The target is the regulatory protein GemA from Thalassospira.

Target sequence: MSKSSTWQALNRQIRAAEKERGIDRDAHEALVLQVTGKASLGDCADSEMRKIVAHLNGTRVGFKPSAKGFVRKIWALWGSLKKAGALSATDTDAALLVFVNKHLNGRQFANIRQLDWLTYDEAAPVIEALKDWDHRVKAGGAD

Starting minibinder sequence: SGLLRAIQRWAGRYDGIDEEDLELFKDYVRDNIIAKITADSTENDVENYANRIVDIFGSFLPPDMSKKDIRDYKRDVKREIRREIRRARQ

The predicted pose of the binder on its target:
């Protein structure tokens, strides 16, 4: 069935707000995932769409897209895995942080509390691991 | 510690910093930087620790820090890290 008129109006509002703020595709995917836990706007109920609008308008404490492109890429890859069905229902934002910290083991600055704390050098192997995982899921089907 | 007080003072210059995030950051600095400072820590360690602190601190701020503020913050942080090294040598 088609989306409600309310959903469609919220979608237009979200897209307009993102354009004004210069939010790119990776930042958009990260925002939706962080605010709602959903991989795309198409998966969002009207109430979840309203949360995204509130976040973009700055009226609530909430998600701010990372200034770091490589952090936005990590969130986008995690969202891609979620959309592909490769992640269980319990694979939350906390699970991504655990995954990232496993790649930091043995480095001088391990045990980060937020992905925004990553440097490029720390993020690069995480991105490659997530890309390899995404490739396996799309090549071999869902496990 | 003087380093944690410096972080707190700089945080006080900006509106909108989440206090829980700031406390997590201070805990991280205590556990992953201060705890690792020894009498043998080098100026390269000072540079690396300061860069990490400044980079993470910048991630809390909705507005960007000016280039001047970044330089001043890094200088303050380095001074406090050097004080920790001197304390460890005693």
């Amino acid at each position: 069935m088609s989306k409600s008129s309310t959903w469609q109006a919220l979608n237009r509002q979200i897209r307009a707000a993102e354009k004004e703020r210069g939010i790119d595709r990776d930042a958009h995917e990260a925002l939706v995932l962080q605010v709602t836990g959903k991989a795309s706007l198409g998966d969002c109920a009207d109430s979840e769409m309203r949360k995204i609008v509130a976040h973009l308008n700055g009226t609530r404490v909430g998600f701010k897209p990372s200034a770091k492109g490589f952090v936005r890429k990590i969130w986008a890859l995690w969202g891609s895995l979620k959309k592909a069905g490769a992640l269980s229902a319990t694979d939350t934002d906390a699970a991504l942080l655990v995954f990232v910290n496993k790649h930091l083991n043995g480095r001088q600055f391990a045990n980060i509390r937020q992905l925004d704390w990553l440097t490029y050098d720390e993020a690069a192997p995480v991105i490659e691991a997530l890309k390899d995982w995404d490739h396996r899921v799309k090549a071999g089907g869902a496990d | 510690s003087g380093l944690l007080r410096a972080i707190q003072r700089w945080a006080g210059r900006y509106d909108g910093i989440d206090e829980e995030d700031l406390e997590l950051f201070k805990d991280y600095v205590r556990d992953n930087i201060i705890a690792k400072i020894t009498a043998d820590s080098t100026e390269n360690d000072v540079e690396n620790y300061a860069n990490r602190i400044v980079d993470i601190f910048g991630s809390f701020l909705p507005p960007d820090m000016s280039k001047k503020d970044i330089r001043d913050y890094k200088r303050d942080v380095k001074r406090e890290i050097r004080r920790e090294i001197r304390r460890a040598r005693q």

All structures and outcomes here are computed rather than measured, so read each effect on binding as a prediction.

## Variant 1

The binder gets tyrosine in place of Phe25, leucine in place of Tyr28 and serine in place of Arg52. In the starting design, which is the first reference, Phe25 grazes the target's Trp117. Tyr28 hydrogen-bonds to the target's Ala110 backbone and lies against Asn111, Ile112 and Trp117. Arg52 rests on the target's Phe109, hydrogen-bonds to the Trp117 backbone and forms a salt bridge with Glu122. Would one anticipate weaker binding?

Prediction: Yes, far weaker binding is anticipated. No reliable pose emerges. Removing two well-connected side chains is a plausible cause, though their effects cannot be separated.

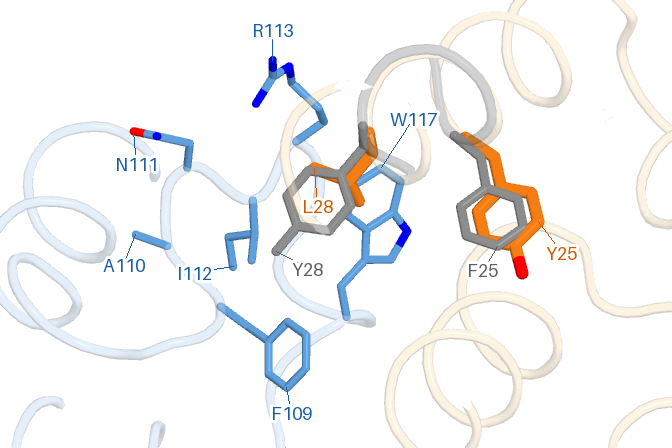
Leucine in place of Tyr28 and tyrosine in place of Phe25, overlaid on the reference pose near target Ala110 and Trp117, with old side chains gray, new ones orange and target residues blue. Only one of the repeated predictions is pictured each time, with dashes for its possible hydrogen bonds; the description keeps to bonds found in a majority of the models.

## Variant 2

The binder's Asp55 forms a salt bridge with the target's Lys68. True or false: tryptophan in place of Asp55 weakens predicted binding.

Prediction: False, it strengthens, and this variant becomes the reference. Trp55 lies against the target's Lys68, Phe70, Leu118 and Thr119 and hydrogen-bonds to the backbone of Trp117 and Leu118. Binder Ser59 gains a hydrogen bond to the target's Asp116 backbone, while binder Arg52 loses its bond to Trp117. The broad ring probably buries enough surface to outweigh the lost charge pair.

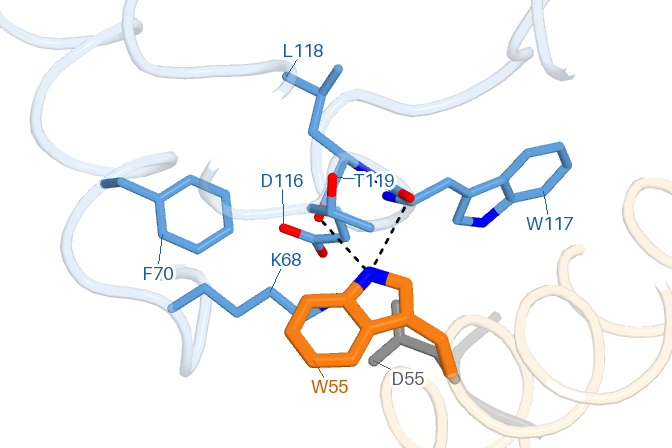
Tryptophan in place of Asp55, among target Lys68, Phe70, Leu118 and Thr119.

## Variant 3

The binder gets glutamine in place of Leu24, glutamate in place of Tyr28 and lysine in place of Arg52. On the target, the leucine brushes Arg113 and Trp117, the tyrosine meets Ala110, Asn111 and Trp117, and the arginine holds Phe109 and Glu122. In your view, does this variant stick better?

Prediction: No, modelled binding is much worse, with no dependable pose. Losing the Tyr28 ring may be responsible, but no replacement is tested alone.

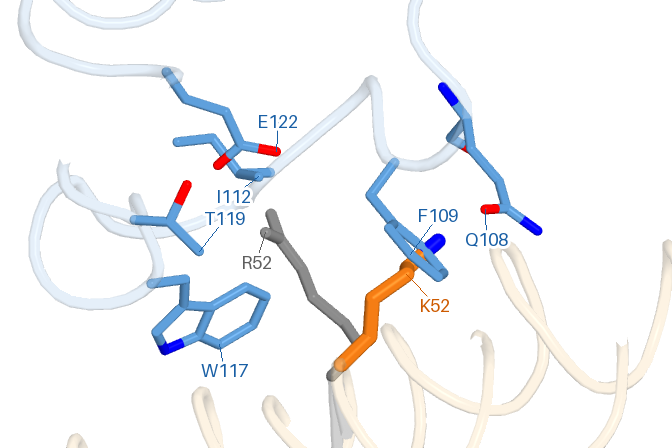
Lysine in place of Arg52, overlaid on the reference pose near target Phe109 and Glu122.

## Variant 4

The binder's Phe60 only skims the target's Trp117. How would you summarise the consequence of arginine in place of Phe60?

Prediction: Essentially unaltered binding, so the reference stays. Arg60 forms a salt bridge with the target's Asp116 and a hydrogen bond with Gln114, but also presses against its Lys64. Repulsion between the two positive charges may cancel the gains.

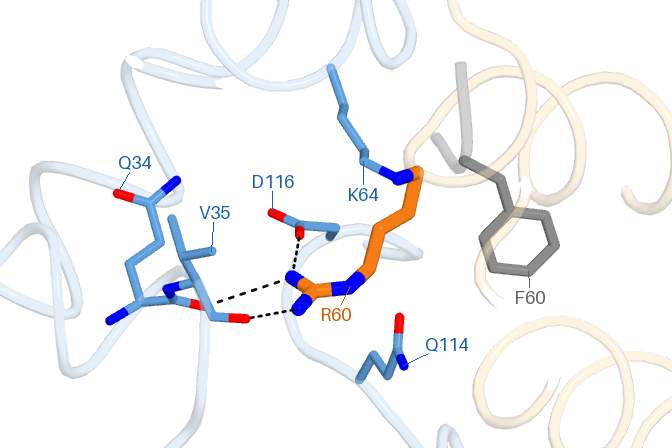
Arginine in place of Phe60, near target Lys64, Gln114 and Asp116.

## Variant 5

The binder's Tyr28 engages the target's Ala110, Asn111 and Trp117, while binder Asn48 just reaches target Gln108 and Phe109. What is the binding outcome of arginine in place of Tyr28 with aspartate in place of Asn48?

Prediction: A large reduction, and no convincing complex. Flexible, charged arginine may be a poor substitute for the tyrosine ring, although Asp48 could contribute.

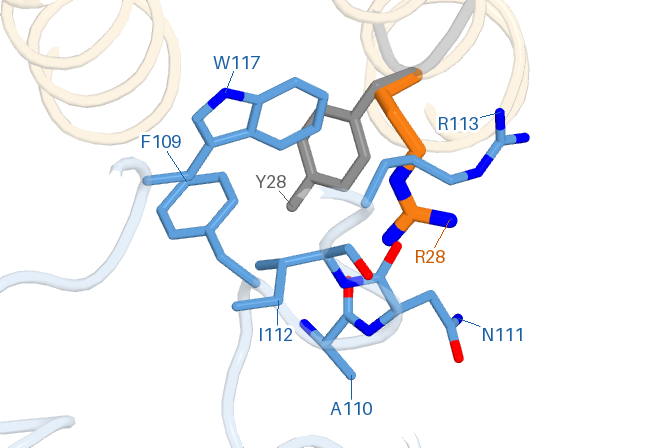
Arginine in place of Tyr28, overlaid on the reference pose near target Ala110, Asn111 and Trp117.

## Variant 6

The binder's Leu24 lightly touches the target's Arg113 and Trp117. Does phenylalanine in place of Leu24 improve or worsen binding?

Prediction: It worsens it. Phe24 leans on the target's Gly58 and Arg60, and binder Asp18 and Asp21 gain salt bridges to that arginine. Binder Ser59 loses its hydrogen bond to target Asp116, but the contacts do not clearly explain the decline.

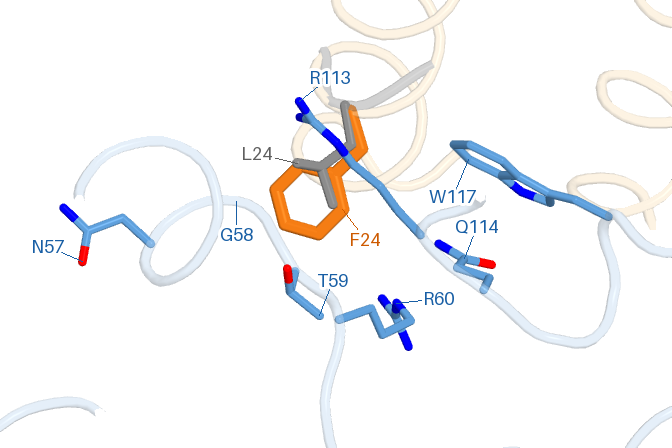
Phenylalanine in place of Leu24, near target Gly58, Arg60 and Arg113.

## Variant 7

The binder gets asparagine in place of Gly16, serine in place of Asp18 and aspartate in place of Leu24. The first two sit in a loop without lasting target contact, and Leu24 grazes the target's Arg113 and Trp117. Would one anticipate weaker binding than the reference?

Prediction: No, one would anticipate better binding, and all three replacements carry forward. Asp24 forms a salt bridge with Arg113. Binder Phe60 settles against Trp117, while binder Ser59 loses its hydrogen bond to target Asp116. The loop positions still make no steady contact, so the new charge pair is the likeliest cause, though it is not isolated.

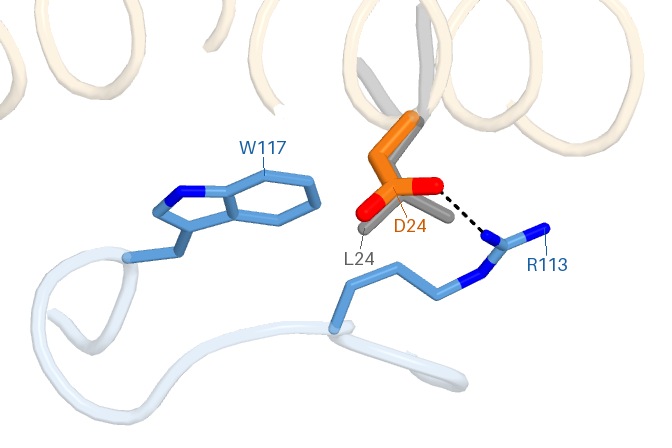
Aspartate in place of Leu24, beside target Arg113 and Trp117.

## Variant 8

The binder's Asn51 makes no lasting contact, and its Arg52 rests on the target's Phe109 and pairs with Glu122. True or false: aspartate in place of Asn51 with lysine in place of Arg52 weakens predicted binding.

Prediction: False, it becomes stronger, giving a new reference. Lys52 keeps both contacts and restores the hydrogen bond to the target's Trp117 backbone, and binder Asn48 gains one to target Gln108. Lysine may fit more neatly, although Asp51, still without steady contact, could help indirectly.

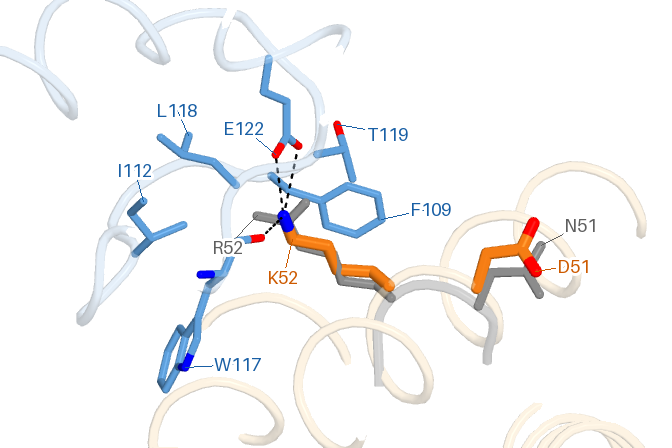
Lysine in place of Arg52 and aspartate in place of Asn51, with target Phe109, Trp117 and Glu122.

## Variant 9

The binder gets threonine in place of Ser18, tryptophan in place of Phe25 and lysine in place of Phe60. Ser18 has no steady partner, Phe25 skims the target's Trp117, and Phe60 lies against it. Would you say this variant sticks better?

Prediction: No, computed binding is far worse. The pose shifts, Trp25 and Asp24 of the binder meet Trp117, and neither Thr18 nor Lys60 holds the target. Binder Asp21 loses its hydrogen bond to target Gln114, and binder Asn48 leaves target Gln108 and Phe109. Added bulk at position 25, the lost ring at 60, or both may unseat the helices.

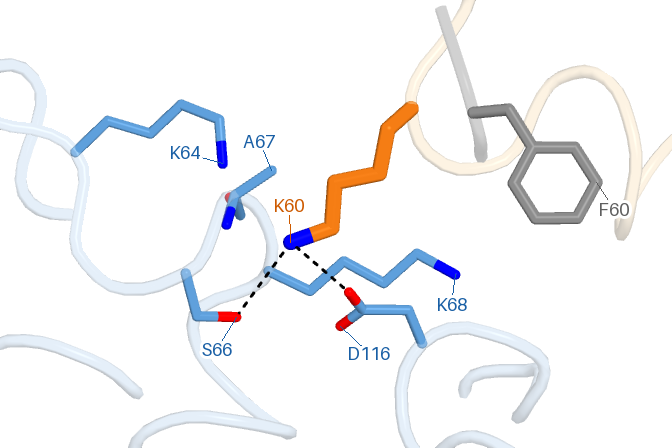
Lysine in place of Phe60, with target Lys64, Lys68 and Asp116.

## Variant 10

The binder's Phe25 brushes target Trp117, and binder Tyr28 engages target Ala110, Asn111, Ile112 and Trp117. What, in brief, follows from leucine in place of both Phe25 and Tyr28?

Prediction: Greatly reduced binding, without a trustworthy pose. Hydrophobicity alone seems insufficient for this pair, since leucine offers neither a flat ring nor a hydroxyl.

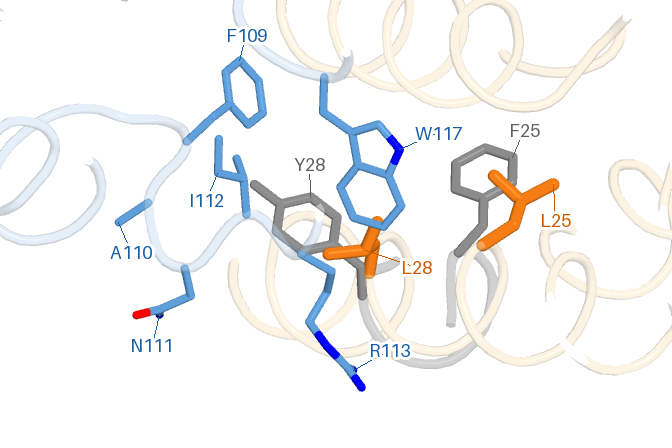
Leucine in place of Phe25 and Tyr28, overlaid on the reference pose near target Ala110, Ile112 and Trp117.

## Variant 11

The binder's Lys52 touches the target's Phe109, hydrogen-bonds to the Trp117 backbone and pairs with Glu122. What is the outcome of methionine in place of Lys52?

Prediction: A steep reduction in binding, with no credible pose. Methionine is similar in length but can supply neither polar interaction, which suggests that the charged tip is crucial.

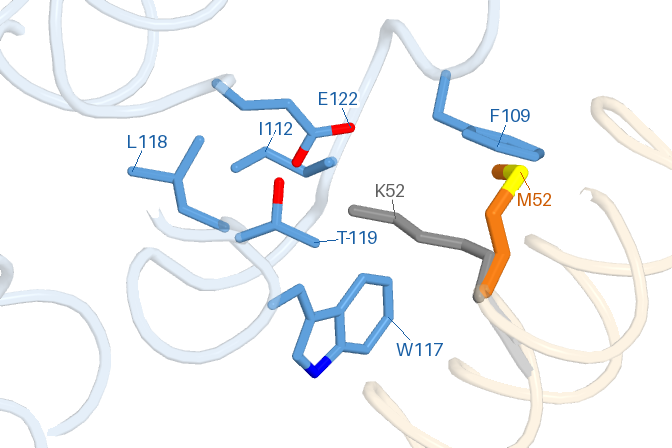
Methionine in place of Lys52, overlaid on the reference pose near target Phe109, Trp117 and Glu122.

## Variant 12

The binder's Ser59 sits against the target's Asp116. Can you tell whether leucine in place of Ser59 improves or worsens binding?

Prediction: It worsens it greatly, and the binder cannot be placed reliably. A larger, nonpolar side chain probably crowds the aspartate and shields its charge from water.

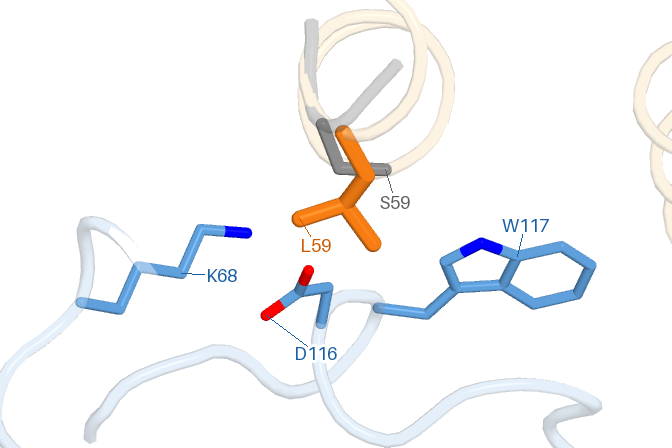
Leucine in place of Ser59, overlaid on the reference pose near target Asp116.

## Variant 13

The binder's Tyr49 lies against the target's Phe109. Would one anticipate weaker binding with glutamate in place of Tyr49?

Prediction: Yes, much weaker binding is anticipated, and no reliable complex emerges. A carboxylate is likely a poor partner for the nonpolar ring that tyrosine covers.

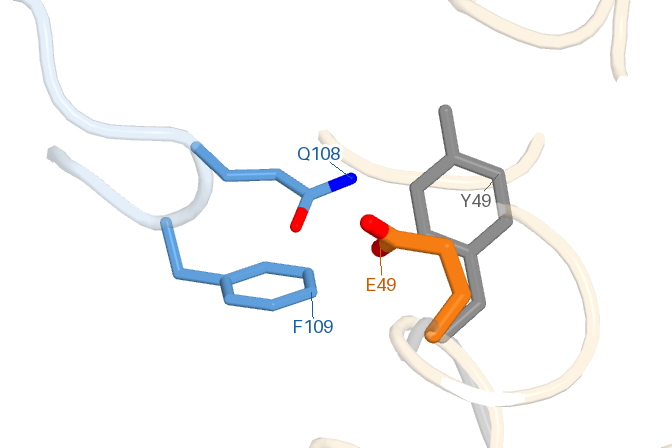
Glutamate in place of Tyr49, overlaid on the reference pose near target Gln108 and Phe109.

## Variant 14

The binder's Asp21 forms a salt bridge with the target's Arg60 and a hydrogen bond with Gln114. True or false: tryptophan in place of Asp21 weakens predicted binding.

Prediction: True, it becomes weaker. Trp21 merely grazes the target's Gln114 and Trp117, and binder Phe60 comes away from Trp117. The ring apparently buries too little to repay the lost polar interactions.

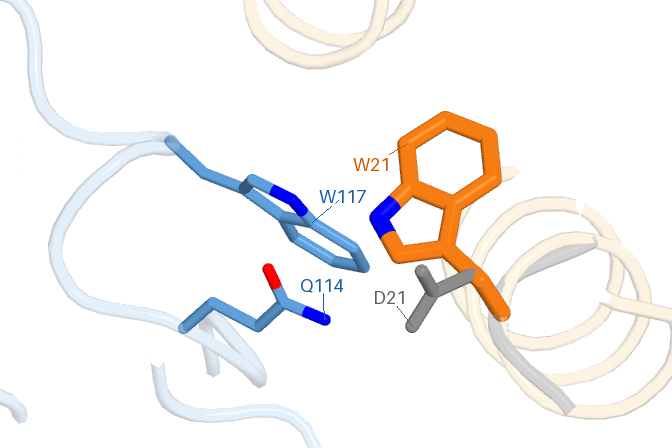
Tryptophan in place of Asp21, near target Gln114 and Trp117.

## Variant 15

The binder gets serine in place of Asp21, phenylalanine in place of Tyr49 and tyrosine in place of Lys52. On the target, the original aspartate holds Arg60 and Gln114, the tyrosine covers Phe109, and the lysine links Phe109, Trp117 and Glu122. Do you expect this variant to stick better?

Prediction: No, expected binding is far worse. Both new rings meet Phe109, and Tyr52 bonds to the Trp117 backbone and reaches target Thr119, but Ser21 only brushes Gln114. Binder Asn32 and Asn48 also lose contacts. The missing salt bridges to Arg60 and Glu122 probably matter, consistent with variants 11 and 14.

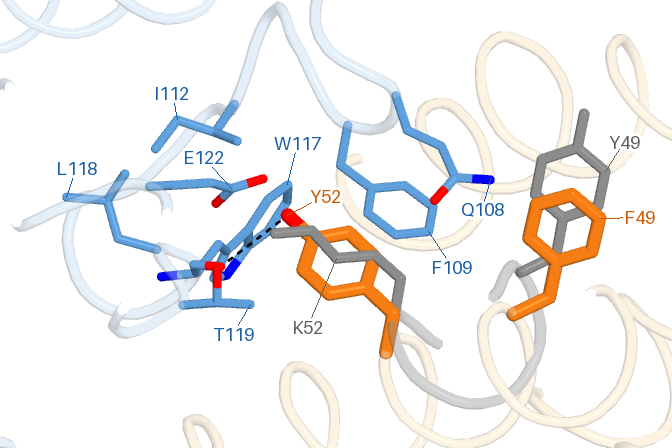
Tyrosine in place of Lys52 and phenylalanine in place of Tyr49, near target Phe109, Thr119 and Glu122.

## Variant 16

The binder gets histidine in place of Asp21, tyrosine in place of Trp55 and valine in place of Ile56. On the target, the aspartate holds Arg60 and Gln114, the tryptophan spans Lys68 and Trp117 through Thr119, and the isoleucine touches Trp117. How would you sum up the consequence?

Prediction: Sharply reduced binding, in a shifted pose. His21 touches Gln114 and Val56 keeps Trp117. Tyr55 meets the target's Phe63, Lys64, Phe70, Leu118 and Thr119 without tryptophan's backbone hydrogen bonds, and binder Asn48 and Phe60 lose contacts. Lost polar bonds at positions 21 and 55 may share the blame.

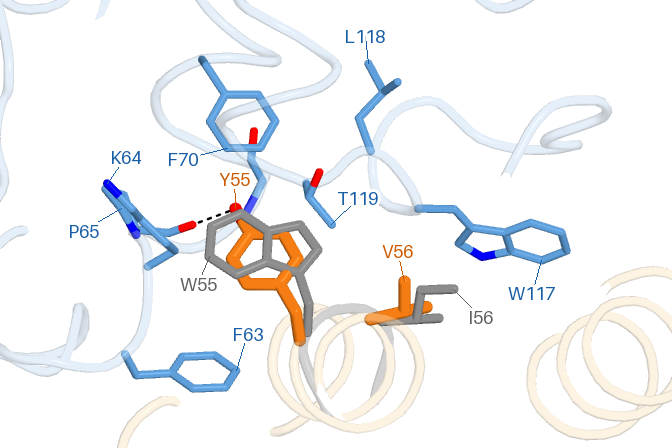
Tyrosine in place of Trp55 and valine in place of Ile56, near target Phe63, Phe70 and Trp117.

## Variant 17

The binder's Tyr49 and Lys52 both rest on the target's Phe109, and the lysine also bonds to target Trp117 and Glu122. What results from glycine in place of Tyr49 with isoleucine in place of Lys52?

Prediction: A large reduction in binding, with no dependable pose. Losing both ring and charge is the likely cause, and glycine may also loosen the helix.

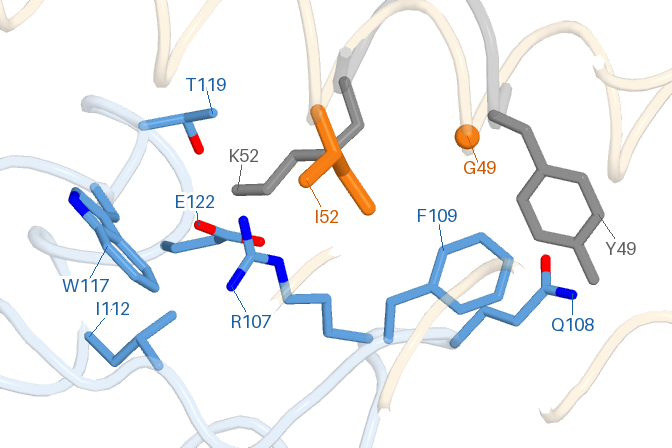
Isoleucine in place of Lys52 and glycine in place of Tyr49, overlaid on the reference pose near target Phe109 and Glu122.

## Variant 18

The binder's Phe25 makes only glancing contact with the target's Trp117. Does valine in place of Phe25 improve or worsen binding?

Prediction: It worsens it severely. Val25 rests against Trp117, but the pose moves, and binder Asp21, Tyr28 and Asn32 lose their hydrogen bonds to target Gln114, Ala110 and Asn111, respectively. Phenylalanine may brace the binder so that its neighbours line up with their partners.

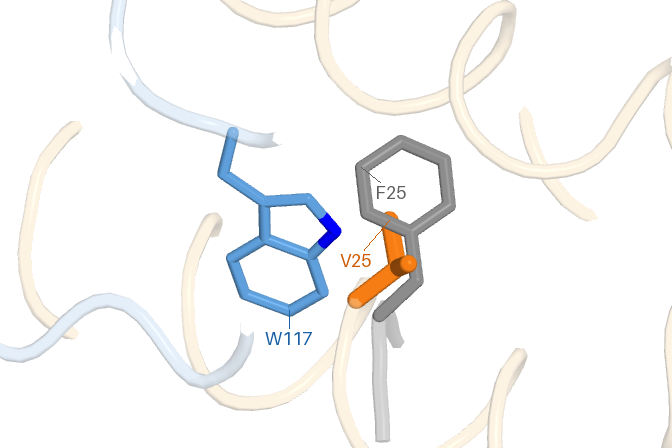
Valine in place of Phe25, beside target Trp117.

## What the predictions favor

The best design is variant 8, predicted to bind far better than the start. It carries Asn16, Ser18, Asp24, Asp51, Lys52 and Trp55, and its interface is modelled with confidence.

Final sequence: SGLLRAIQRWAGRYDNISEEDLEDFKDYVRDNIIAKITADSTENDVENYADKIVWIFGSFLPPDMSKKDIRDYKRDVKREIRREIRRARQ

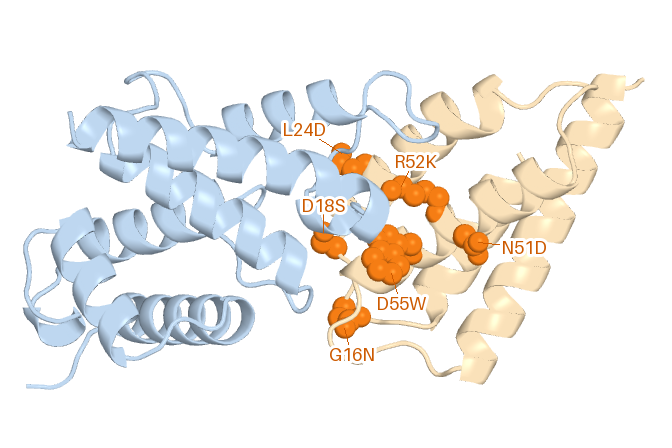
The final complex, with the target pale blue, the binder pale orange and side chains that differ from the start as orange spheres.

The predictions favor a binder whose second and third helices cover the target's Phe109 and Trp117 with aromatic and nonpolar side chains: Ile33 and Tyr49 on the former, and Tyr28, Trp55, Ile56 and Phe60 on the latter. Tyr28 and Trp55 also hydrogen-bond to the target's backbone. Around this core they favor matched charges, with binder Asp21, Asp24 and Lys52 facing target Arg60, Arg113 and Glu122, respectively, and hydrogen bonds from binder Asn32 and Asn48.

They also favor keeping the binder's position 59 small and retaining Phe25, despite its slight contact. They argue against removing the positive charge at 52, placing an acid at 49, or putting bulky rings at 21 or 24. Tyr28 is best kept too: every variant replacing it fares far worse in the models, though always alongside other replacements.